The target is 2-oxo-4-hydroxy-4-carboxy-5-ureidoimidazoline decarboxylase from Caligus rogercresseyi.

Target sequence: MNFNSFMFAFENVVERNSLIAATVFSRVNTNPLNEDEVIHAFTSALDSYNKELQISSLRLYPQLGAQLNTLGKDSAKEHIISGINSLDNDTHTQLLSLNDLYYKKFGFPCVICVKLSNIQGILTGIQSRIYNDKDKEIKKGFEEVKKIAEIRIRSIFQSELV

Starting antibody Fv: VH: EVQLVESGGGLVQPGGSLRLSCAASGFTFINSVMHWVRQAPGKGLEWVAGIFVYDGLTYYADSVKGRFTISADTSKNTAYLQMNSLRAEDTAVYYCAREKLGALPTLDYWGQGTLVTVSS VL: DIQMTQSPSSLSASVGDRVTITCRASQDILYALAWYQQKPGKAPKLLISWADRLQSGVPSRFSGSGSGTDFTLTISSLQPEDFATYYCQQNYSGTATFGQGTKVEIK

This is the structural model for those sequences.
Amino acid sequence: MNFNSFMFAFENVVERNSLIAATVFSRVNTNPLNEDEVIHAFTSALDSYNKELQISSLRLYPQLGAQLNTLGKDSAKEHIISGINSLDNDTHTQLLSLNDLYYKKFGFPCVICVKLSNIQGILTGIQSRIYNDKDKEIKKGFEEVKKIAEIRIRSIFQSELV
Amino acid sequence: EVQLVESGGGLVQPGGSLRLSCAASGFTFINSVMHWVRQAPGKGLEWVAGIFVYDGLTYYADSVKGRFTISADTSKNTAYLQMNSLRAEDTAVYYCAREKLGALPTLDYWGQGTLVTVSS
Amino acid sequence: DIQMTQSPSSLSASVGDRVTITCRASQDILYALAWYQQKPGKAPKLLISWADRLQSGVPSRFSGSGSGTDFTLTISSLQPEDFATYYCQQNYSGTATFGQGTKVEIK
């Protein structure tokens, strides 16, 4: 698989981070590509991030319940599956306020892997996580980044892009 | 109509135990964070405990940690406060109050309270 | 735990007066503050959430302001039904502490 084909498939595995995809391309040598090797390469690259890079990565993720037309393809599909964009207007308005408080408190959005959660779990997650300290939230958010990346990689291997 | 009805208050000796109940109706109970707030005679409000009904995550005031346990039963739409090792300073009217999940974390509905008296 | 200190503890006022009550947090709580009204023998009633958001059905003479550590509840023209005790509450931490209350009495 050449660089252009790899980047076409994998450039948004980590939200709006094509650099990590390029890094992973330089480290994977199997032909055809091995799913577990690609997951390990992305995860290993993410595990090398210091706190500053973790925070910068978190800042690139969309707010929970953002409007579908403002999301990239991967995030929009994940939001539709979770049902988070089908909330009643009052609940959706309150979610926007919780997103604002979370961002003002921590300096990055609340990242939850919505494909692995139902709506009650997502709402409970943001309401309870607001009470954590910043270091705990960096860790929790970045663990969600890794979950999202793995799901996206598995979806790519199921799709015929590789 | 949202309703919260407390019960289980009464007179108890120091060191005793009592269990309060808060029967909820008029809303989806699993979509709530339930709270207990108490008020000693002639005194202000003191938050006691809270529970996220969906996953059972609990929080306690320092004054009651290790002695009180908040719980919820979704099959009965009821929150509970188990009070052990009661002291005279626990004498108060105990209110149950609701915070709506997916809303601002405020107490928008309150019960009328149940009196707990701890005396010899 | 975050301590909430209200000032004054009590005040006397006449109908039509402008009343101001303050609440100070022991640390920065951003805008995570609520105000409650309580009349004798009654349960508290939520007036204001998120420092300045008036609850549905609460008269427009009530307003809230502030952020960080210093917050204010204002009643622009006091009415007979406003004689009550007022409490602030922080919603920043999981241990949602109340201020000690401010009693508003007839002068």
């Amino acid at each position: 698989m050449n660089f252009n084909s790899f980047m076409f498939a994998f450039e948004n595995v980590v939200e709006r981070n094509s650099l990590i995809a390029a890094t992973v391309f330089s480290r994977v040598n199997t032909n055809p590509l091995n799913e577990d090797e690609v997951i390990h390469a992305f995860t290993s690259a993410l595990d090398s991030y210091n706190k500053e890079l973790q925070i910068s990565s978190l800042r690139l993720y969309p707010q929970l319940g953002a409007q579908l037309n403002t999301l990239g393809k991967d995030s929009a599909k994940e939001h539709i599956i979770s049902g988070i964009n089908s909330l009643d207007n009052d609940t959706h308005t309150q979610l926007l306020s919780l997103n604002d408080l979370y961002y003002k408190k921590f300096g990055f959005p609340c990242v939850i892997c919505v494909k692995l959660s139902n709506i009650q779990g997502i709402l409970t997650g943001i309401q309870s996580r607001i009470y954590n300290d910043k270091d705990k939230e960096i860790k929790k958010g970045f663990e969600e980044v890794k979950k999202i990346a793995e799901i996206r990689i598995r979806s790519i291997f199921q799709s015929e892009l590789v | 109509e949202v309703q919260l009805v407390e019960s289980g208050g009464g007179l108890v000796q120091p060191g005793g135990s009592l269990r309060l109940s808060c029967a909820a109706s008029g809303f989806t109970f699993i979509n709530s964070v339930m709270h207990w707030v108490r008020q000693a005679p002639g005194k202000g409000l003191e938050w006691v405990a809270g529970i996220f009904v969906y996953d059972g995550l609990t929080y306690y005031a320092d004054s009651v940690k290790g002695r009180f346990t908040i719980s919820a039963d979704t099959s009965k739409n009821t929150a509970y406060l188990q009070m052990n090792s009661l002291r005279a300073e626990d004498t108060a009217v105990y209110y149950c109050a609701r915070e709506k999940l997916g809303a601002l974390p405020t107490l928008d509905y309150w019960g009328q309270g149940t009196l707990v008296t701890v005396s010899s | 735990d975050i301590q909430m200190t209200q000032s004054p503890s009590s005040l006397s006022a006449s109908v039509g007066d402008r009343v101001t009550i303050t609440c100070r947090a022991s640390q920065d709580i951003l805008y995570a503050l609520a105000w409650y009204q309580q009349k004798p023998g009654k349960a508290p009633k939520l007036l204001i959430s998120w420092a300045d958001r008036l609850q549905s059905g609460v008269p427009s003479r009530f307003s809230g302001s502030g952020s960080g550590t210093d917050f204010t509840l204002t009643i622009s023209s006091l009415q007979p039904e406003d004689f009550a005790t007022y409490y602030c509450q922080q919603n920043y931490s999981g241990t949602a502490t109340f201020g000690q209350g401010t009693k508003v009495e007839i002068k």

Every structure and binding outcome here is predicted by computation; none has been measured.

What happens with H:F52L + H:L57P + L:R53S? (H: and L: mark the heavy and light chains, each numbered sequentially; target residues have no prefix.)

Prediction: The mutant is severely damaging. In the starting design, our first template, H:F52 lies against T124, Q127, S128 and Y131, H:L57 grazes S128, and L:R53 hydrogen-bonds to S97. The mutant cannot be placed reliably on the target, and this result alone singles out none of the changes.

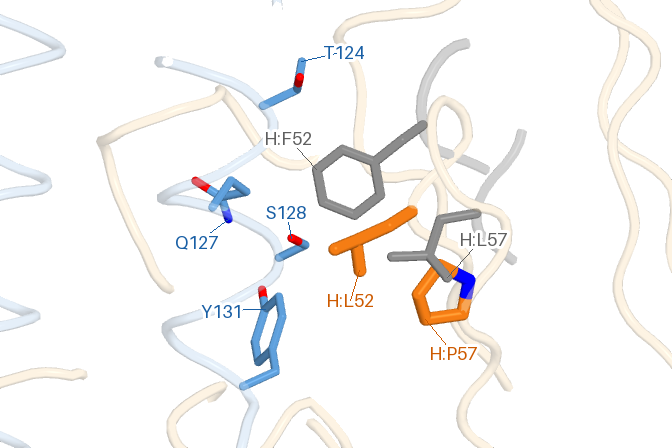
H:F52L + H:L57P near T124, Q127, S128 and Y131, with old side chains gray, new ones orange and target residues blue. Throughout, dashed lines are the polar contacts of just the one model drawn; a bond that most other predictions lack is treated as absent in the text.

What does H:F52Q do on its own?

Prediction: It is damaging. Glutamine only brushes T124 and S128, where the ring also covers Q127 and Y131. A new contact between H:N31 and Q120 apparently cannot make up for the lost aromatic packing.

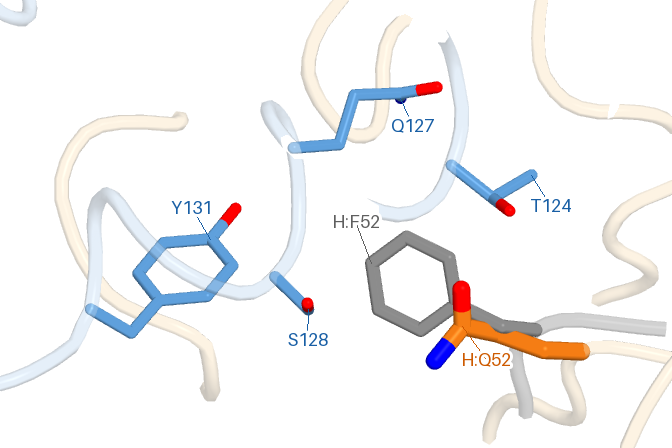
H:F52Q beside T124, Q127, S128 and Y131.

How does H:G102Y fare in CDR-H3?

Prediction: This change is damaging. Tyrosine reaches T91 and L123 and hydrogen-bonds to Q120, but the glycine's backbone hydrogen bond to Q127 disappears. H:F52 also loses T124, and H:L101 loses L123, suggesting that the loop shifts to accommodate the ring.

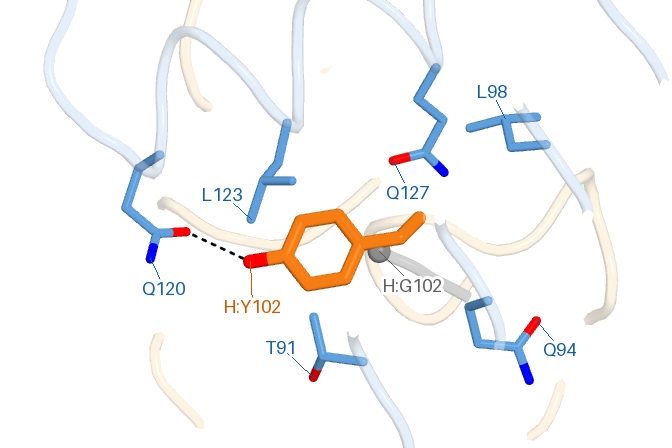
H:G102Y among T91, Q120, L123 and Q127.

What about H:L101M + H:A103W + L:Y92Q?

Prediction: Together they are highly damaging. The template sets H:L101 against L123, T124 and Q127, and H:A103 against Q94, while L:Y92 holds K105 through packing and a backbone hydrogen bond. No dependable binding arrangement emerges for the mutant, so the responsible change is unknown.

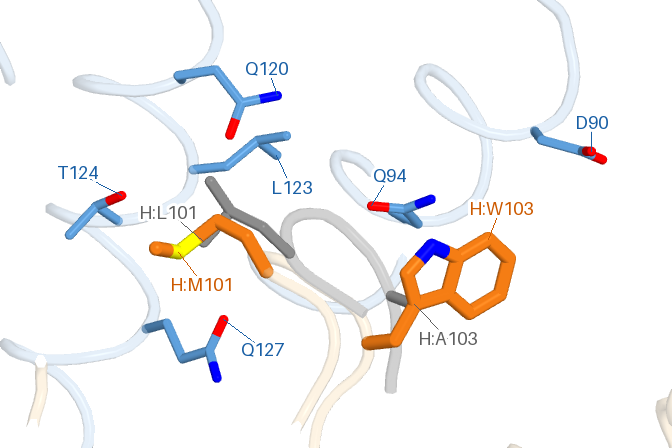
H:L101M + H:A103W near Q94, L123, T124 and Q127.

Does L:R53Q, in CDR-L2, make a difference?

Prediction: Yes, it is severely damaging. Arginine hydrogen-bonds to S97, whereas the glutamine mutant has no convincing placement. Glutamine can form hydrogen bonds too, so arginine's reach or positive charge may be what matters.

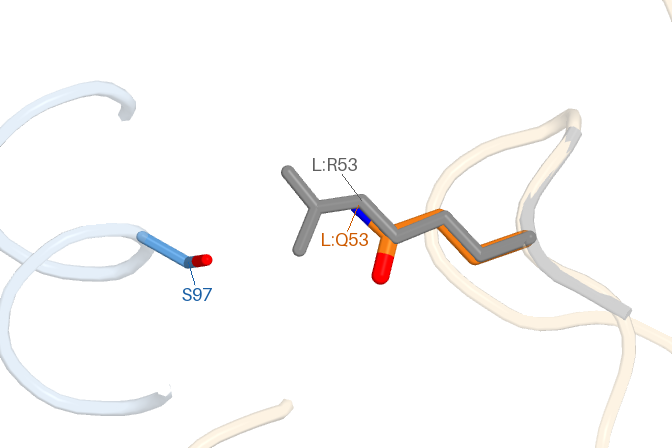
L:R53Q near S97, with the mutant laid onto the template's pose.

How does the interface respond to H:F52D?

Prediction: The change is highly damaging. A short, charged side chain replaces the ring that spans the helix from T124 to Y131, and the antibody's position becomes uncertain. As with glutamine, lost packing is a likely cause, perhaps compounded by the cost of burying a charge.

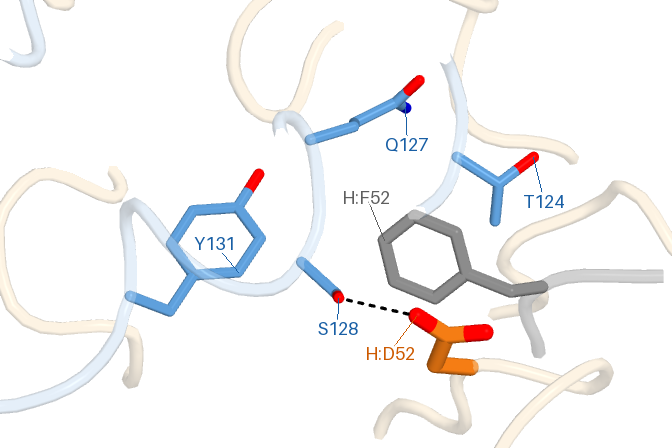
H:F52D with T124, Q127, S128 and Y131.

What follows from L:G94R in CDR-L3?

Prediction: It is tolerated, leaving things about level, and is not kept. Glycine grazes Y131; arginine rests against it and hydrogen-bonds to N132, while L:N91 gains a backbone hydrogen bond to Y131. These gains may be offset by H:F52 losing T124 and L:Y31 losing its packing against the target's L101.

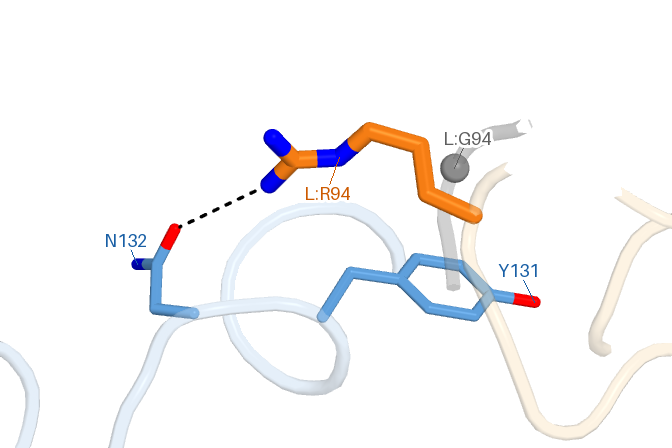
L:G94R beside Y131 and N132.

And H:P105G, in CDR-H3?

Prediction: This mutant is advantageous and becomes the template. Proline only skims Y131, and glycine only skims Q127 and Y131. Elsewhere, H:N31 gains contact with Q120, while H:L101 loses T124 and H:A103 loses Q94. The contacts do not explain the gain, though a freer backbone might let the loop settle better.

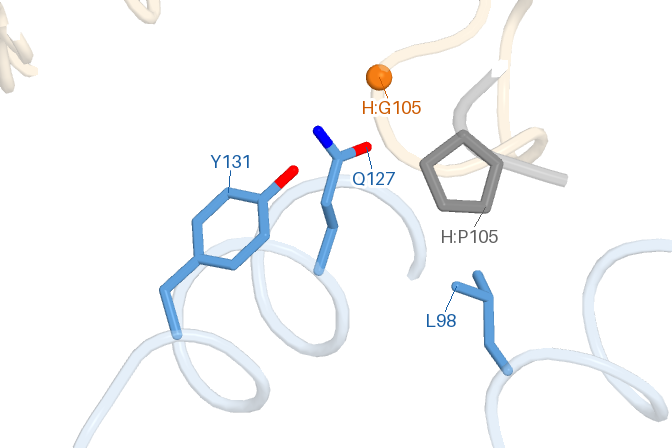
H:P105G near L98, Q127 and Y131.

Where does H:E99Q + L:L30M + L:Y31H take this template?

Prediction: The combination is severely damaging. H:Q99 lacks the glutamate's hydrogen bond to Q127, while L:M30 preserves packing against L101 and K104. L:H31 makes no lasting contact, giving up the tyrosine's packing against L101 and its hydrogen bonds to D100 and the L101 backbone. L:W50 and L:R53 also lose hydrogen bonds to Q94. Losing the tyrosine is a plausible cause, but no mutant isolates it.

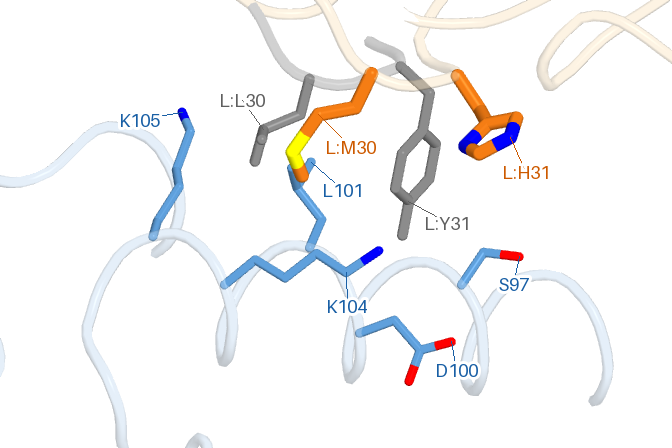
L:L30M + L:Y31H with D100, L101, K104 and K105.

What would you expect from H:V33I + H:E99S + L:N91Q?

Prediction: The set is advantageous, and all three changes join the template. H:I33 grazes Q127 where valine grazes T124, L:Q91 stays at the fringe of Y131, and H:S99 gives up the hydrogen bond to Q127. H:Y54 gains a hydrogen bond to N118 and packing against Q120 and G121, while H:L104 loses packing against Q127, I130 and Y131. The benefit may come from a reseating of the heavy chain, with no single change identifiable as its source.

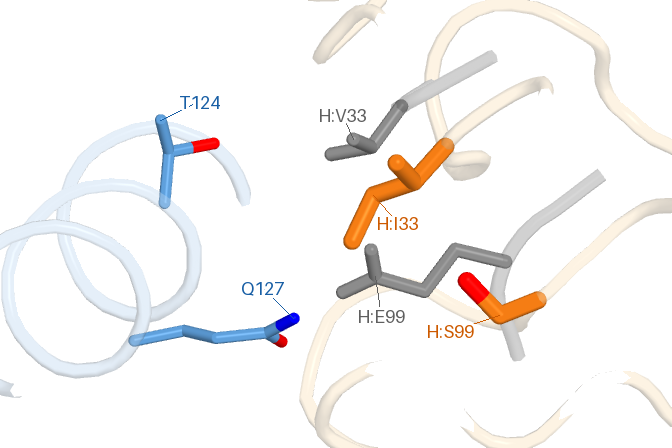
H:V33I + H:E99S near T124 and Q127.

Does H:N31D, in CDR-H1, shift the balance?

Prediction: It is tolerated, with no clear difference, so the template stands. Asparagine and aspartate are similar in shape and both hydrogen-bond to Q120, which probably explains the even result.

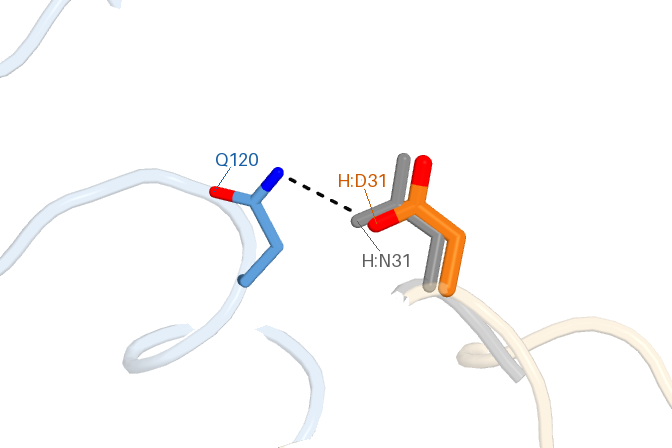
H:N31D beside Q120.

What is the effect of H:G102E?

Prediction: It is highly damaging. Glutamate meets T91 and Q94, but the backbone hydrogen bond to Q127 goes, as does the bond from H:N31 to Q120. Like tyrosine, it may displace the loop, and its charge could add a further penalty.

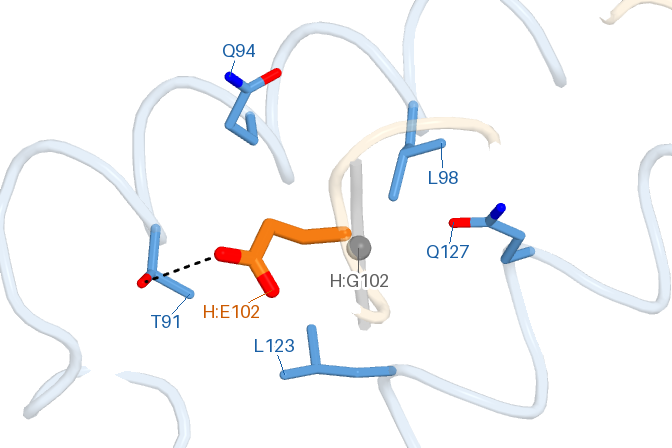
H:G102E among T91, Q94, L98, L123 and Q127.

How much does L:Q91G matter?

Prediction: Little; the change is tolerated but not carried forward. Both residues only brush Y131, which suggests that this side chain contributes little directly to the interface.

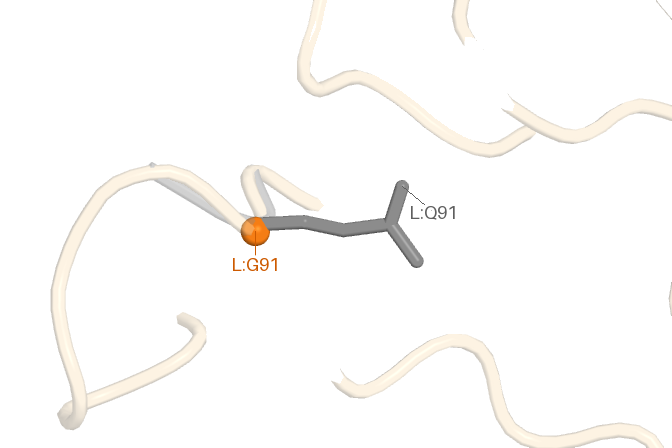
L:Q91G, with no target residue close enough to be drawn.

What happens with H:G102T?

Prediction: The mutant is damaging. Threonine nestles against Q94, L98 and L123, yet the backbone hydrogen bond to Q127 is lost again, and both H:N31 and H:L101 let go of Q120. Tyrosine, glutamate and threonine all forfeit that backbone bond, so it probably depends on glycine's small size or flexibility.

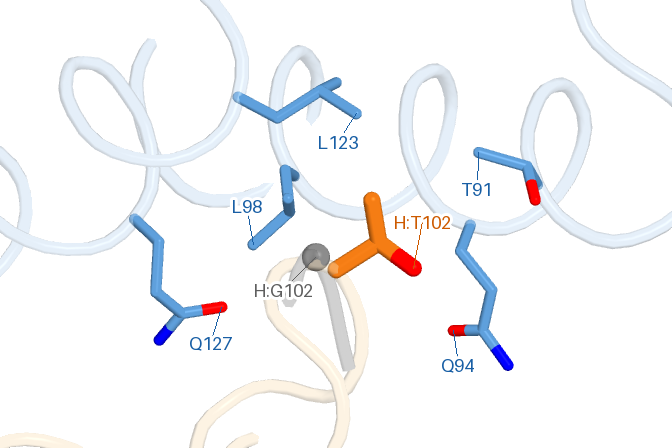
H:G102T among T91, Q94, L98, L123 and Q127.

The best design overall carries H:V33I + H:E99S + H:P105G + L:N91Q. Together these changes are predicted to be strongly advantageous over the start, with a confidently modelled interface.

Final sequences: VH: EVQLVESGGGLVQPGGSLRLSCAASGFTFINSIMHWVRQAPGKGLEWVAGIFVYDGLTYYADSVKGRFTISADTSKNTAYLQMNSLRAEDTAVYYCARSKLGALGTLDYWGQGTLVTVSS VL: DIQMTQSPSSLSASVGDRVTITCRASQDILYALAWYQQKPGKAPKLLISWADRLQSGVPSRFSGSGSGTDFTLTISSLQPEDFATYYCQQQYSGTATFGQGTKVEIK

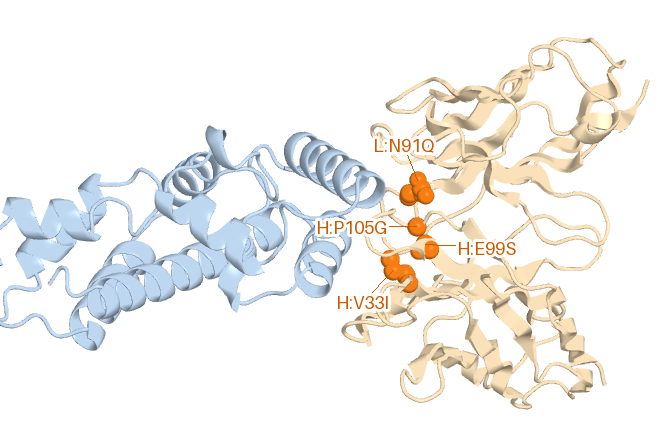
The final complex, with the target pale blue, the binder pale orange and the side chains that differ from the start as orange spheres.

So what does this target want from a binder? On the heavy chain, the predictions favor aromatic side chains along the helix from Q120 to Y131: H:F52 across T124, Q127, S128 and Y131, H:Y59 against Y131, and H:Y54 against Q120, G121 and T124 with a hydrogen bond to N118. Asparagine or aspartate at H:31 serves Q120. In CDR-H3, the favored design has a salt bridge from H:K100 to D90, hydrophobic packing from H:L101 and H:L104, backbone hydrogen bonds to Q127 from H:G102 and H:L104, and glycine rather than proline at H:105.

On the light chain, the predictions favor hydrophobic and aromatic residues around the target's L101, supplied by L:L30, L:Y31, L:A32 and L:W50. L:Y31 also hydrogen-bonds to D100, L:R53 reaches S97, and L:Y92 lies against K105. There is some latitude at L:91 and L:94.

The predictions argue against polar replacements for H:F52, giving up L:R53, and adding a side chain at H:102, even one that makes new contacts.